# Varying a nanobody against bacterial HPr

The starting design is a 119-residue nanobody modelled against HPr, a bacterial phosphocarrier protein. Nothing here is measured in a lab: structures and outcomes alike are computed.

Target sequence: MTEQTRTVLITNRRGLHARASAKFVTLASTQPCEVRVAKDGSTVTGTSIMGLMMLGAAMGDTITISAAGDGADVTVEALAALVEAKFGED

Starting nanobody: EVQLVESGGGVVQPGGSLRLSCAASGFTSIIDIMYWYRQAAGIERELIASIYEGGTTAYVDSVKGRFTISRDNSENTMYLQMNSLRAEDTGLYYCAAMILERGRFALYWGQGTLVTVSS

The predicted pose of the binder on its target:
């Protein structure tokens, strides 16, 4: 069992605010393995909107997306793509 | 009821091309994100491409440079142009849509269209 991780830069203007977090949670909830998100030593489940917002990730911050188990590589890649696309916002 | 209908799958030789379509209907709000996923036998469904309402696209590394996602805003139809197909691209291709209604996101799935790349 291998943990997969991807560190991504937050580049949308509002960061991990409620709408961006809702998109992340919606996508993460459809993935085959459990997702976690870390920032500055804090780790939350990737399926909690409140948890993601509490990380306080703003434009210019980095977060680390992780997953473990079968399908972990495709899981982190999908979520990293969402972040890298600025959650489809400015 | 939201419906996503894929089409365009088939059997092709390695190096060949296919164009997949996904037509979306049965909703009254905007489609925020549309996705293509694929599933090979015995493995988990993987995201391969996404396109946002504003036209921004994203791809996973395994398809970059070979696949192109596009979206017709007036028809609520998404396309996947697949070039330089390889045997490992064989699988069931699903479209999915993230739709925002009354402050709530939900993800909807199509039934899938089969792509077989065989030598």
């Amino acid at each position: 069992m291998t943990e997969q991780t991807r560190t991504v830069l937050i580049t949308n203007r509002r960061g991990l605010h409620a709408r961006a977090s809702a998109k992340f949670v919606t996508l993460a909830s459809t993935q085959p393995c459990e997702v976690r998100v870390a920032k500055d030593g804090s780790t939350v489940t990737g399926t909690s909107i409140m948890g993601l917002m509490m990380l306080g990730a703003a434009m210019g911050d980095t977060i680390t997306i992780s997953a473990a188990g079968d399908g972990a590589d495709v899981t982190v890649e999908a979520l990293a793509a969402l972040v890298e696309a600025k959650f489809g916002e400015d | 009821e939201v419906q996503l209908v894929e089409s365009g799958g088939g059997v092709v030789q390695p190096g060949g091309s296919l164009r997949l379509s996904c037509a979306a209907s049965g909703f009254t709000s905007i489609i925020d994100i549309m996705y293509w996923y694929r599933q090979a036998a015995g493995i988990e469904r993987e995201l391969i491409a996404s396109i946002y309402e504003g036209g921004t696209t994203a791809y996973v590394d395994s398809v970059k440079g070979r696949f192109t996602i596009s979206r017709d805003n007036s028809e609520n139809t998404m396309y996947l142009q697949m070039n330089s197909l390889r045997a490992e691209d064989t699988g069931l291709y699903y479209c999915a849509a993230m739709i925002l209604e009354r402050g709530r996101f939900a993800l909807y799935w199509g039934q899938g269209t089969l792509v077989t790349v065989s030598s």

Numbering runs sequentially along each chain, without an antibody scheme. The nanobody's CDR3 loop lies along an HPr helix, with F105 against the target's R19, A22 and K23, M98 against K23 and T26, and L107 against T30. In CDR1, D32 forms salt bridges with HPr's R19 and K23. In CDR2, Y52 covers the target's L82, A85, F87 and G88, where another helix runs into a loop. Framework residues E44, E46, L47 and V60 add contacts with HPr's P32, G71, V74, E77 and A78.

Each variant is made from the current lead, meaning the best design so far, and compared with it.

## A58G

What does A58G do to binding? It reduces predicted binding, so the starting design stays.

In CDR2, A58 only grazes HPr's A81 and A85, yet the glycine variant cannot be placed reliably on the target. Glycine removes a methyl group and frees the backbone, either of which might unsettle this region.

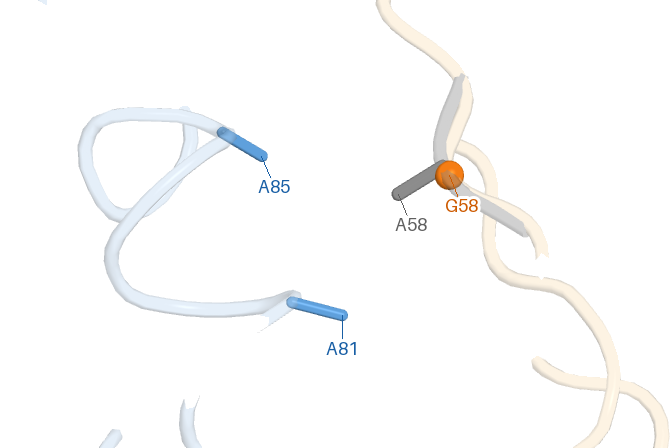
A58G laid onto the earlier pose, with the old residue gray, the new one orange and HPr's A81 and A85 blue. The close-ups each come from a single predicted structure, whose polar contacts are dashed; the text goes by what most predictions agree on, which may be fewer bonds.

## Y52K

How does Y52K rank against the current lead? Below it in predicted binding.

The binder's tyrosine rests on a largely nonpolar patch, HPr's L82, A85, F87 and G88. With lysine, no dependable arrangement emerges. A flexible, charged chain is probably a poor substitute for a broad ring there.

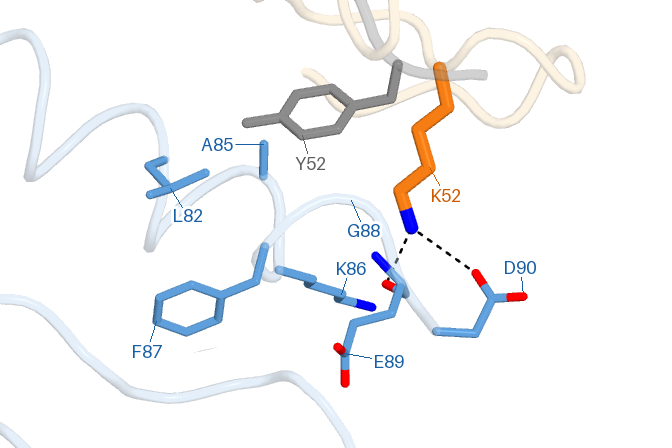
Y52K beside HPr's L82 and the stretch from A85 to D90.

## M98N

Is M98N a gain or a loss? A loss, according to the prediction.

The binder's M98 lies against HPr's K23 and T26, whereas the asparagine variant's placement is uncertain. Being shorter and more polar, asparagine may fail to cover the carbon-rich parts of those side chains.

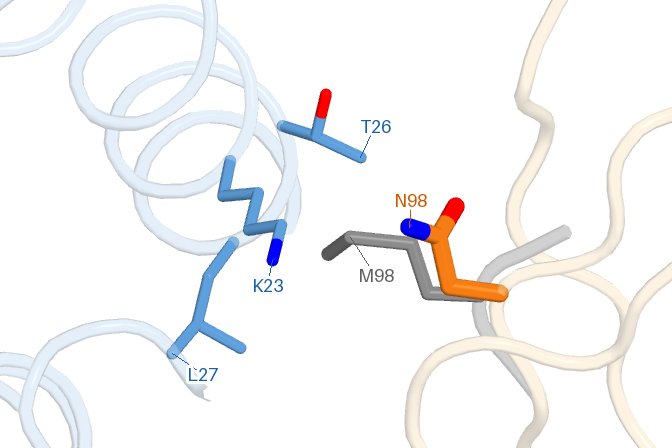
M98N laid onto the earlier pose, with HPr's K23, T26 and L27.

## Y35F

Does Y35F hurt binding? Yes, it is predicted to.

In CDR1, Y35 just brushes HPr's L27. Phenylalanine removes only the hydroxyl, yet the modelled complex becomes unreliable. That faint contact does not explain the loss.

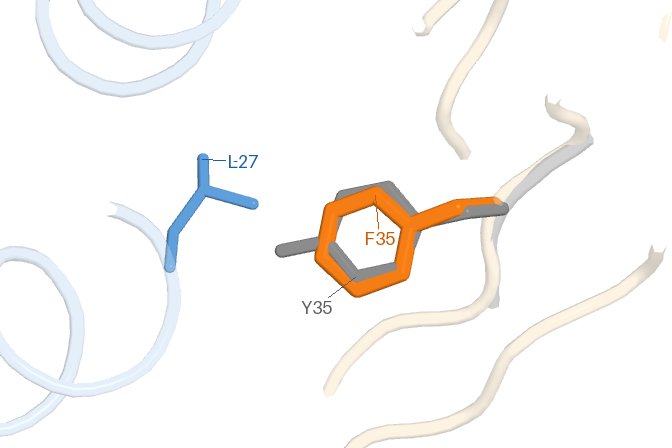
Y35F laid onto the earlier pose, next to HPr's L27.

## F105M

Does the F105M variant bind more tightly than the current lead? No, its computed binding is weaker.

The binder's F105 spans HPr's R19, A22 and K23, and methionine leaves the pose in doubt. A flat, rigid ring may cover the small alanine and the long stems of its charged neighbours better than a thin chain can.

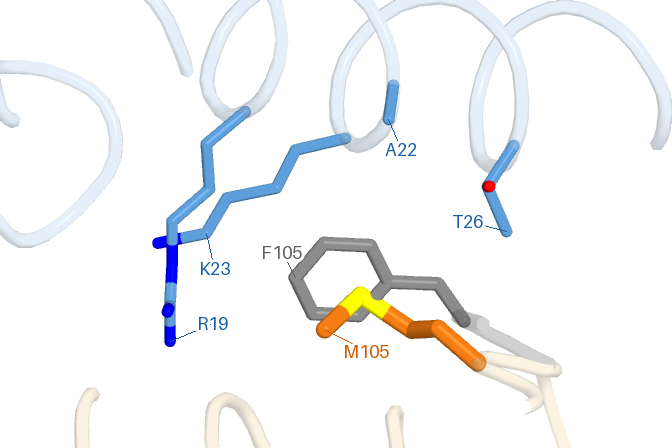
F105M laid onto the earlier pose, with HPr's R19, A22, K23 and T26.

## T56V+L107M

Does binding drop with T56V+L107M? Yes, predicted binding drops, and the starting design remains the lead.

Beforehand, the binder's T56 lightly touches HPr's A85 and its L107 rests on HPr's T30. Afterwards, the structure is too uncertain to read. One mutation trades a hydroxyl for a methyl and the other a branched chain for a longer one, but this variant alone cannot separate their effects.

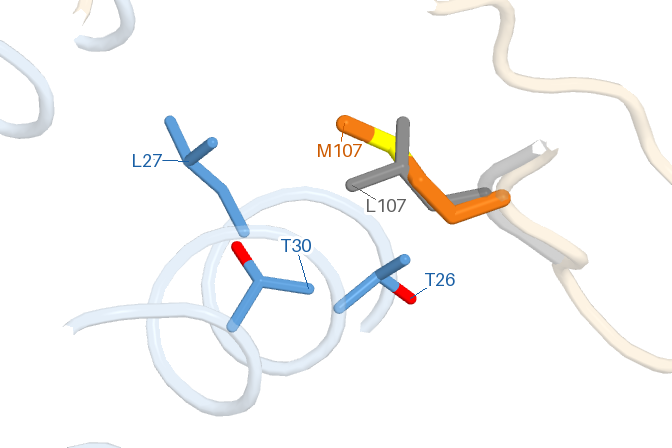
L107M from the double variant, laid onto the earlier pose, with HPr's T26, L27 and T30.

## L107M

What does L107M do by itself? It enhances predicted binding and becomes the current lead.

The binder's methionine keeps leucine's contact with HPr's T30 and also reaches T26, one helical turn away. Its length and flexibility probably let it follow the helix. This points to T56V as the liability in the previous pair, at least alongside M107.

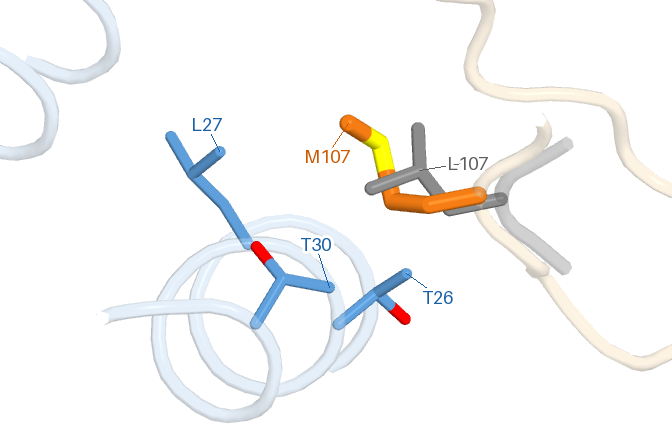
L107M against HPr's T26, L27 and T30.

## I30G+A106V

Where does I30G+A106V rank? The prediction puts it below the current lead.

The binder's I30, in CDR1, has no consistent contact, and its A106, in CDR3, only skims HPr's T26. The pair yields no trustworthy pose. Glycine might loosen CDR1 or valine might crowd CDR3, but the contacts cannot decide.

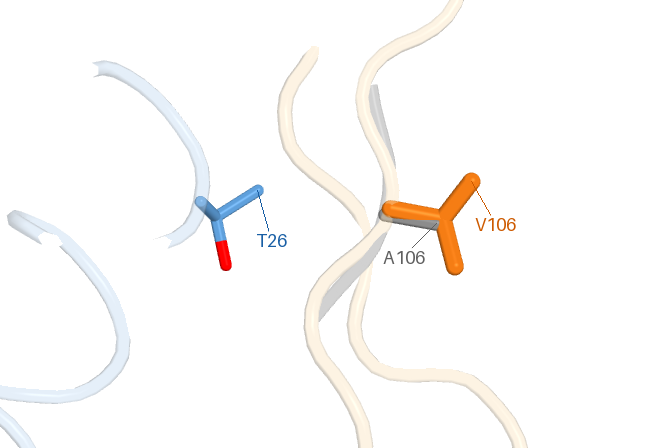
A106V near HPr's T26.

## A58Y

Does A58Y come out as a gain or a loss? A large predicted gain, and it joins L107M in the lead.

In the L107M design, the binder's A58 makes no lasting contact. Tyrosine lies against HPr's A81 and hydrogen-bonds to E77. It seems to fill unused space, its ring covering a small nonpolar residue while its hydroxyl can reach an acid one turn away.

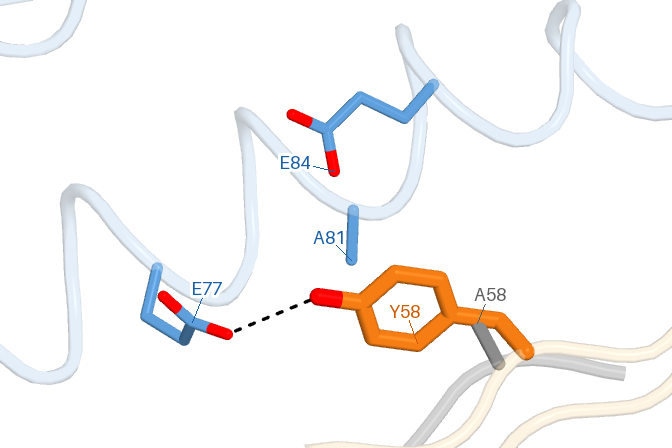
A58Y with HPr's E77, A81 and E84.

## D32W

Is D32W harmful to binding? Yes, predicted binding suffers badly.

In the current lead, the binder's D32 forms a salt bridge with HPr's K23. Tryptophan instead leans on K23 and T26, and the nanobody sits differently. The added bulk apparently cannot make up for the lost charge pair, and may itself force the shift.

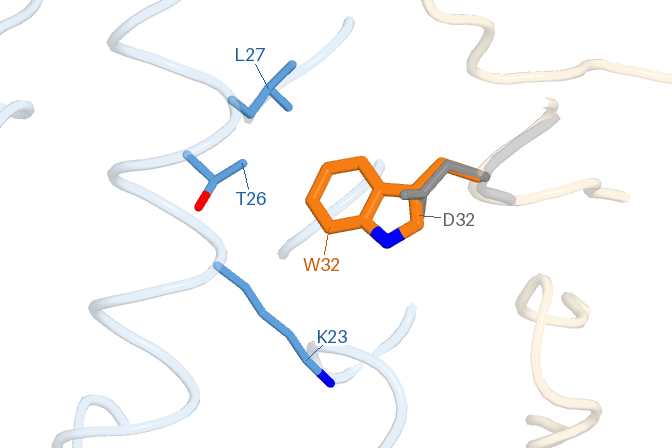
D32W with HPr's K23, T26 and L27, the old binder laid onto the new pose.

## M98F

Does M98F tighten binding? No, modelled binding is far weaker.

The binder's M98 now nestles against HPr's K23, T26 and L27, while phenylalanine gives no convincing placement. Since asparagine also loses, the site seems to need a side chain that is both nonpolar and pliable.

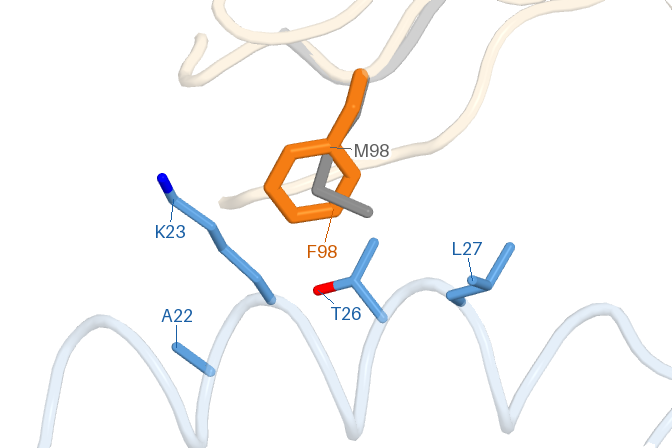
M98F laid onto the earlier pose, with HPr's A22, K23, T26 and L27.

## M107Y

Does binding fall with M107Y? Yes, it is predicted to fall steeply.

In this lead, the binder's M107 touches HPr's L27 and T30. With tyrosine, the pose is unresolved. Methionine has now outranked both a branched chain and a ring, suggesting that a slender shape matters here.

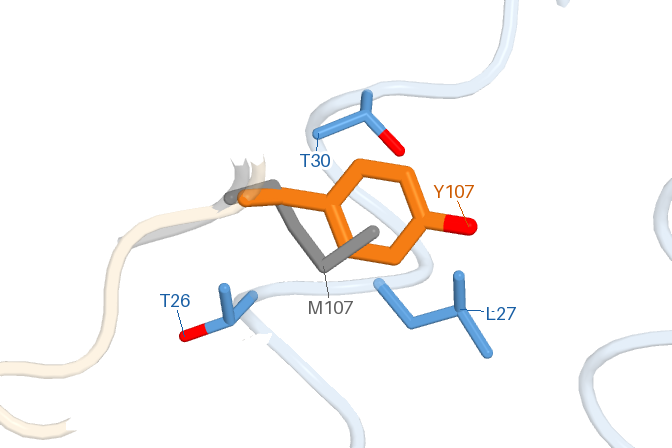
M107Y beside HPr's T26, L27 and T30.

## Y35V+Y52N

What is the consequence of Y35V+Y52N? Greatly reduced predicted binding.

The binder gives up the ring that brushes HPr's L27 and the ring that covers L82, A85, F87 and G88, and no reliable complex results. Each position has already proved sensitive to another substitution, so either smaller residue, or both, could be responsible.

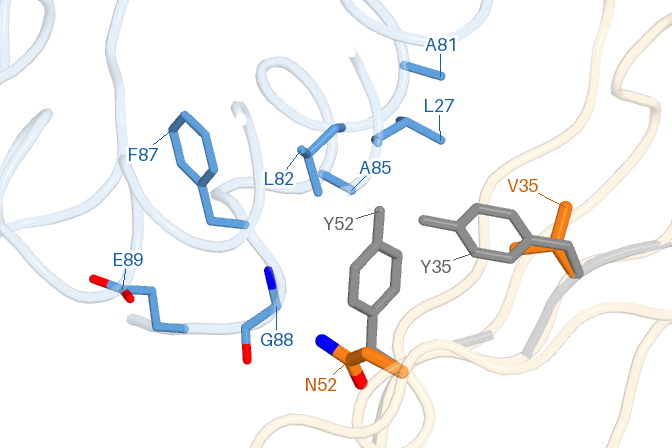
Y35V+Y52N laid onto the earlier pose, with HPr residues including L27, L82, A85 and F87.

## S29G+T56R

How should S29G+T56R be ranked? Above the current lead in predicted binding, so both mutations are carried forward.

Where the binder's T56 merely grazes HPr's A85, arginine lies along A85 and K86 and hydrogen-bonds to the backbone of A85 and E89. Its long reach and hydrogen-bond donors suit exposed backbone carbonyls, apparently outweighing the nearby positive charge of K86. Binder position 29 has no persistent contact before or after. Arginine offers the visible explanation, but neither mutation is tested alone.

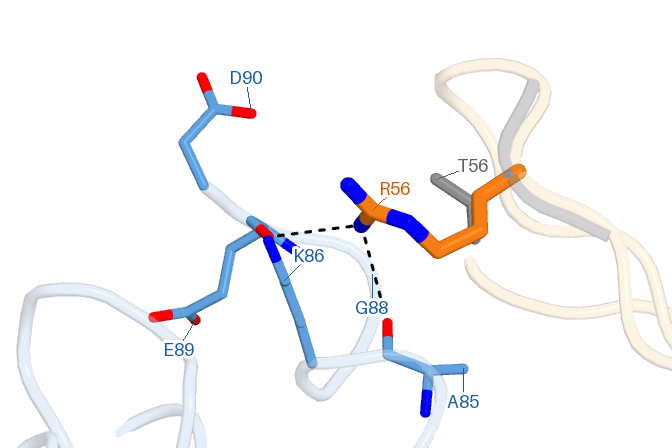
T56R with HPr's A85, K86, G88, E89 and D90.

## R56F

Is R56F a step up or down? A long step down in predicted binding, so R56 stays.

Phenylalanine still touches HPr's A85 but loses the backbone hydrogen bonds and the K86 contact. Elsewhere, the binder's M107 loses contact with HPr's L27, while its Y58 regains a hydrogen bond to HPr's E77 that the current lead lacks. The result suggests that position 56 benefits from polar bonding, which also fits the suspicion about valine.

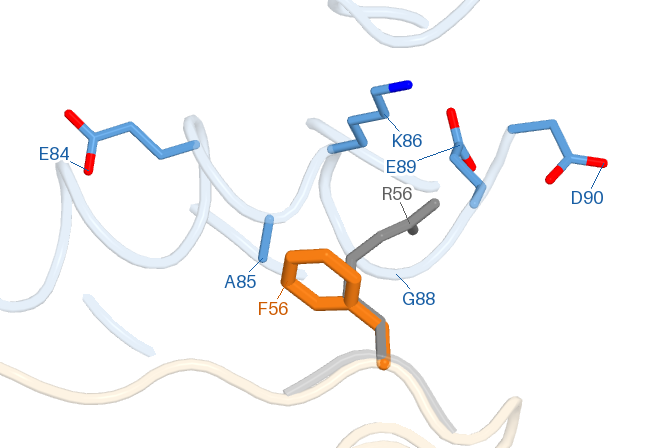
R56F among HPr residues including A85, K86 and E89.

## Y52F+A106G

Does Y52F+A106G set binding back? Yes, computed binding declines, and the pair is not kept.

The binder's F52 covers the same HPr residues as tyrosine, and G106 skims HPr's T26 as alanine does. The visible difference is that the binder's M107 loses its contact with T26. Glycine might loosen that part of CDR3, though the missing tyrosine hydroxyl could also matter.

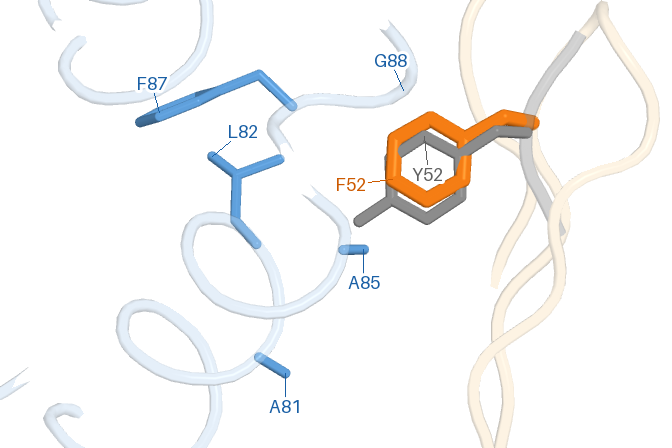
Y52F against HPr's A81, L82, A85, F87 and G88.

## Y58A

Does the Y58A variant hold HPr more tightly? No, binding is expected to be weaker, and tyrosine stays.

In the current lead, the binder's Y58 rests on HPr's A81, whereas alanine makes no consistent contact. Tyrosine is favored even without its hydrogen bond to E77, so the ring's packing probably has value of its own.

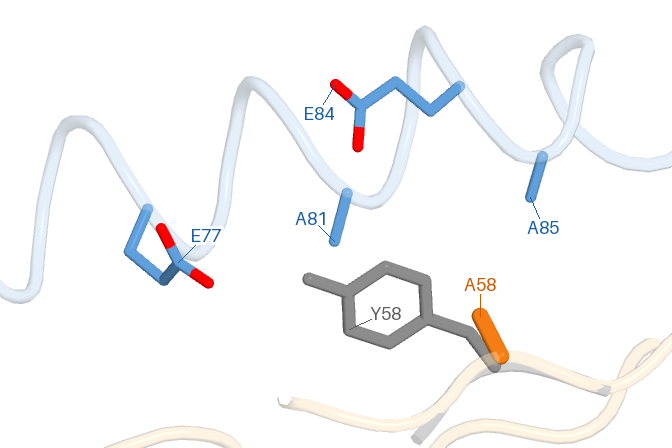
Y58A with HPr's E77, A81, E84 and A85.

## Y52E

Does binding decline with Y52E? Yes, predicted binding drops sharply.

The binder's ring over HPr's L82, A85, F87 and G88 gives way to an acid, and the nanobody can no longer be placed with confidence. As lysine also loses here, the patch seems to disfavor trading the ring for a charge of either sign.

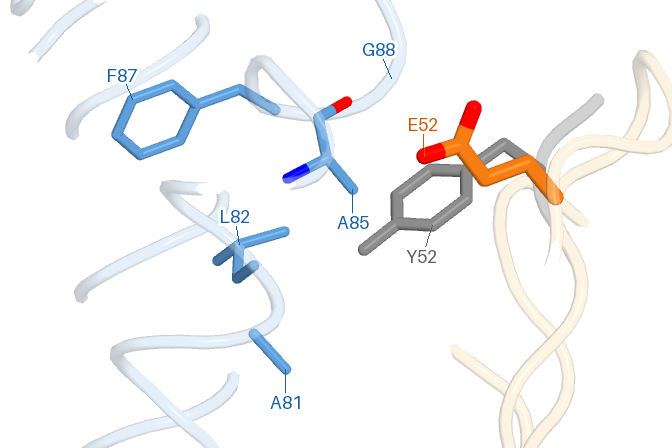
Y52E beside HPr's A81, L82, A85, F87 and G88.

## The final design and what HPr wants

The best design is S29G+T56R+A58Y+L107M. It ranks far above the start in predicted binding, and its interface is modelled with confidence.

Final nanobody: EVQLVESGGGVVQPGGSLRLSCAASGFTGIIDIMYWYRQAAGIERELIASIYEGGRTYYVDSVKGRFTISRDNSENTMYLQMNSLRAEDTGLYYCAAMILERGRFAMYWGQGTLVTVSS

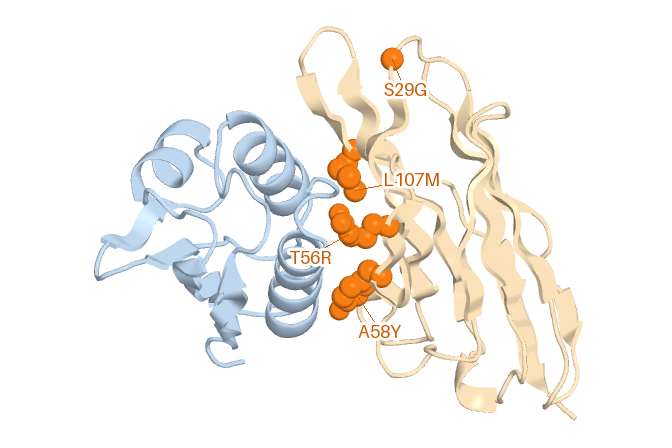
The whole final complex, with HPr pale blue, the nanobody pale orange and the side chains that differ from the start as orange spheres.

Along HPr's helix from R19 to T30, the predictions favor nonpolar binder side chains of particular shapes: a phenylalanine ring at 105 and flexible methionines at 98 and 107. Beside them, they favor an acid at binder position 32 to pair with the target's K23.

On the other helix and its following loop, they favor tyrosine at binder position 52 over HPr's L82, A85, F87 and G88, and tyrosine at 58 over HPr's A81. At binder position 56 they favor arginine, which reaches the target's backbone at A85 and E89, although its gain comes paired with S29G.

The predictions argue against a charge at binder position 52, bulky rings at 32, 98 or 107, a short polar residue at 98, a tiny one at 58 and a purely nonpolar one at 56. They also favor keeping the binder's Y35, however little it touches the target.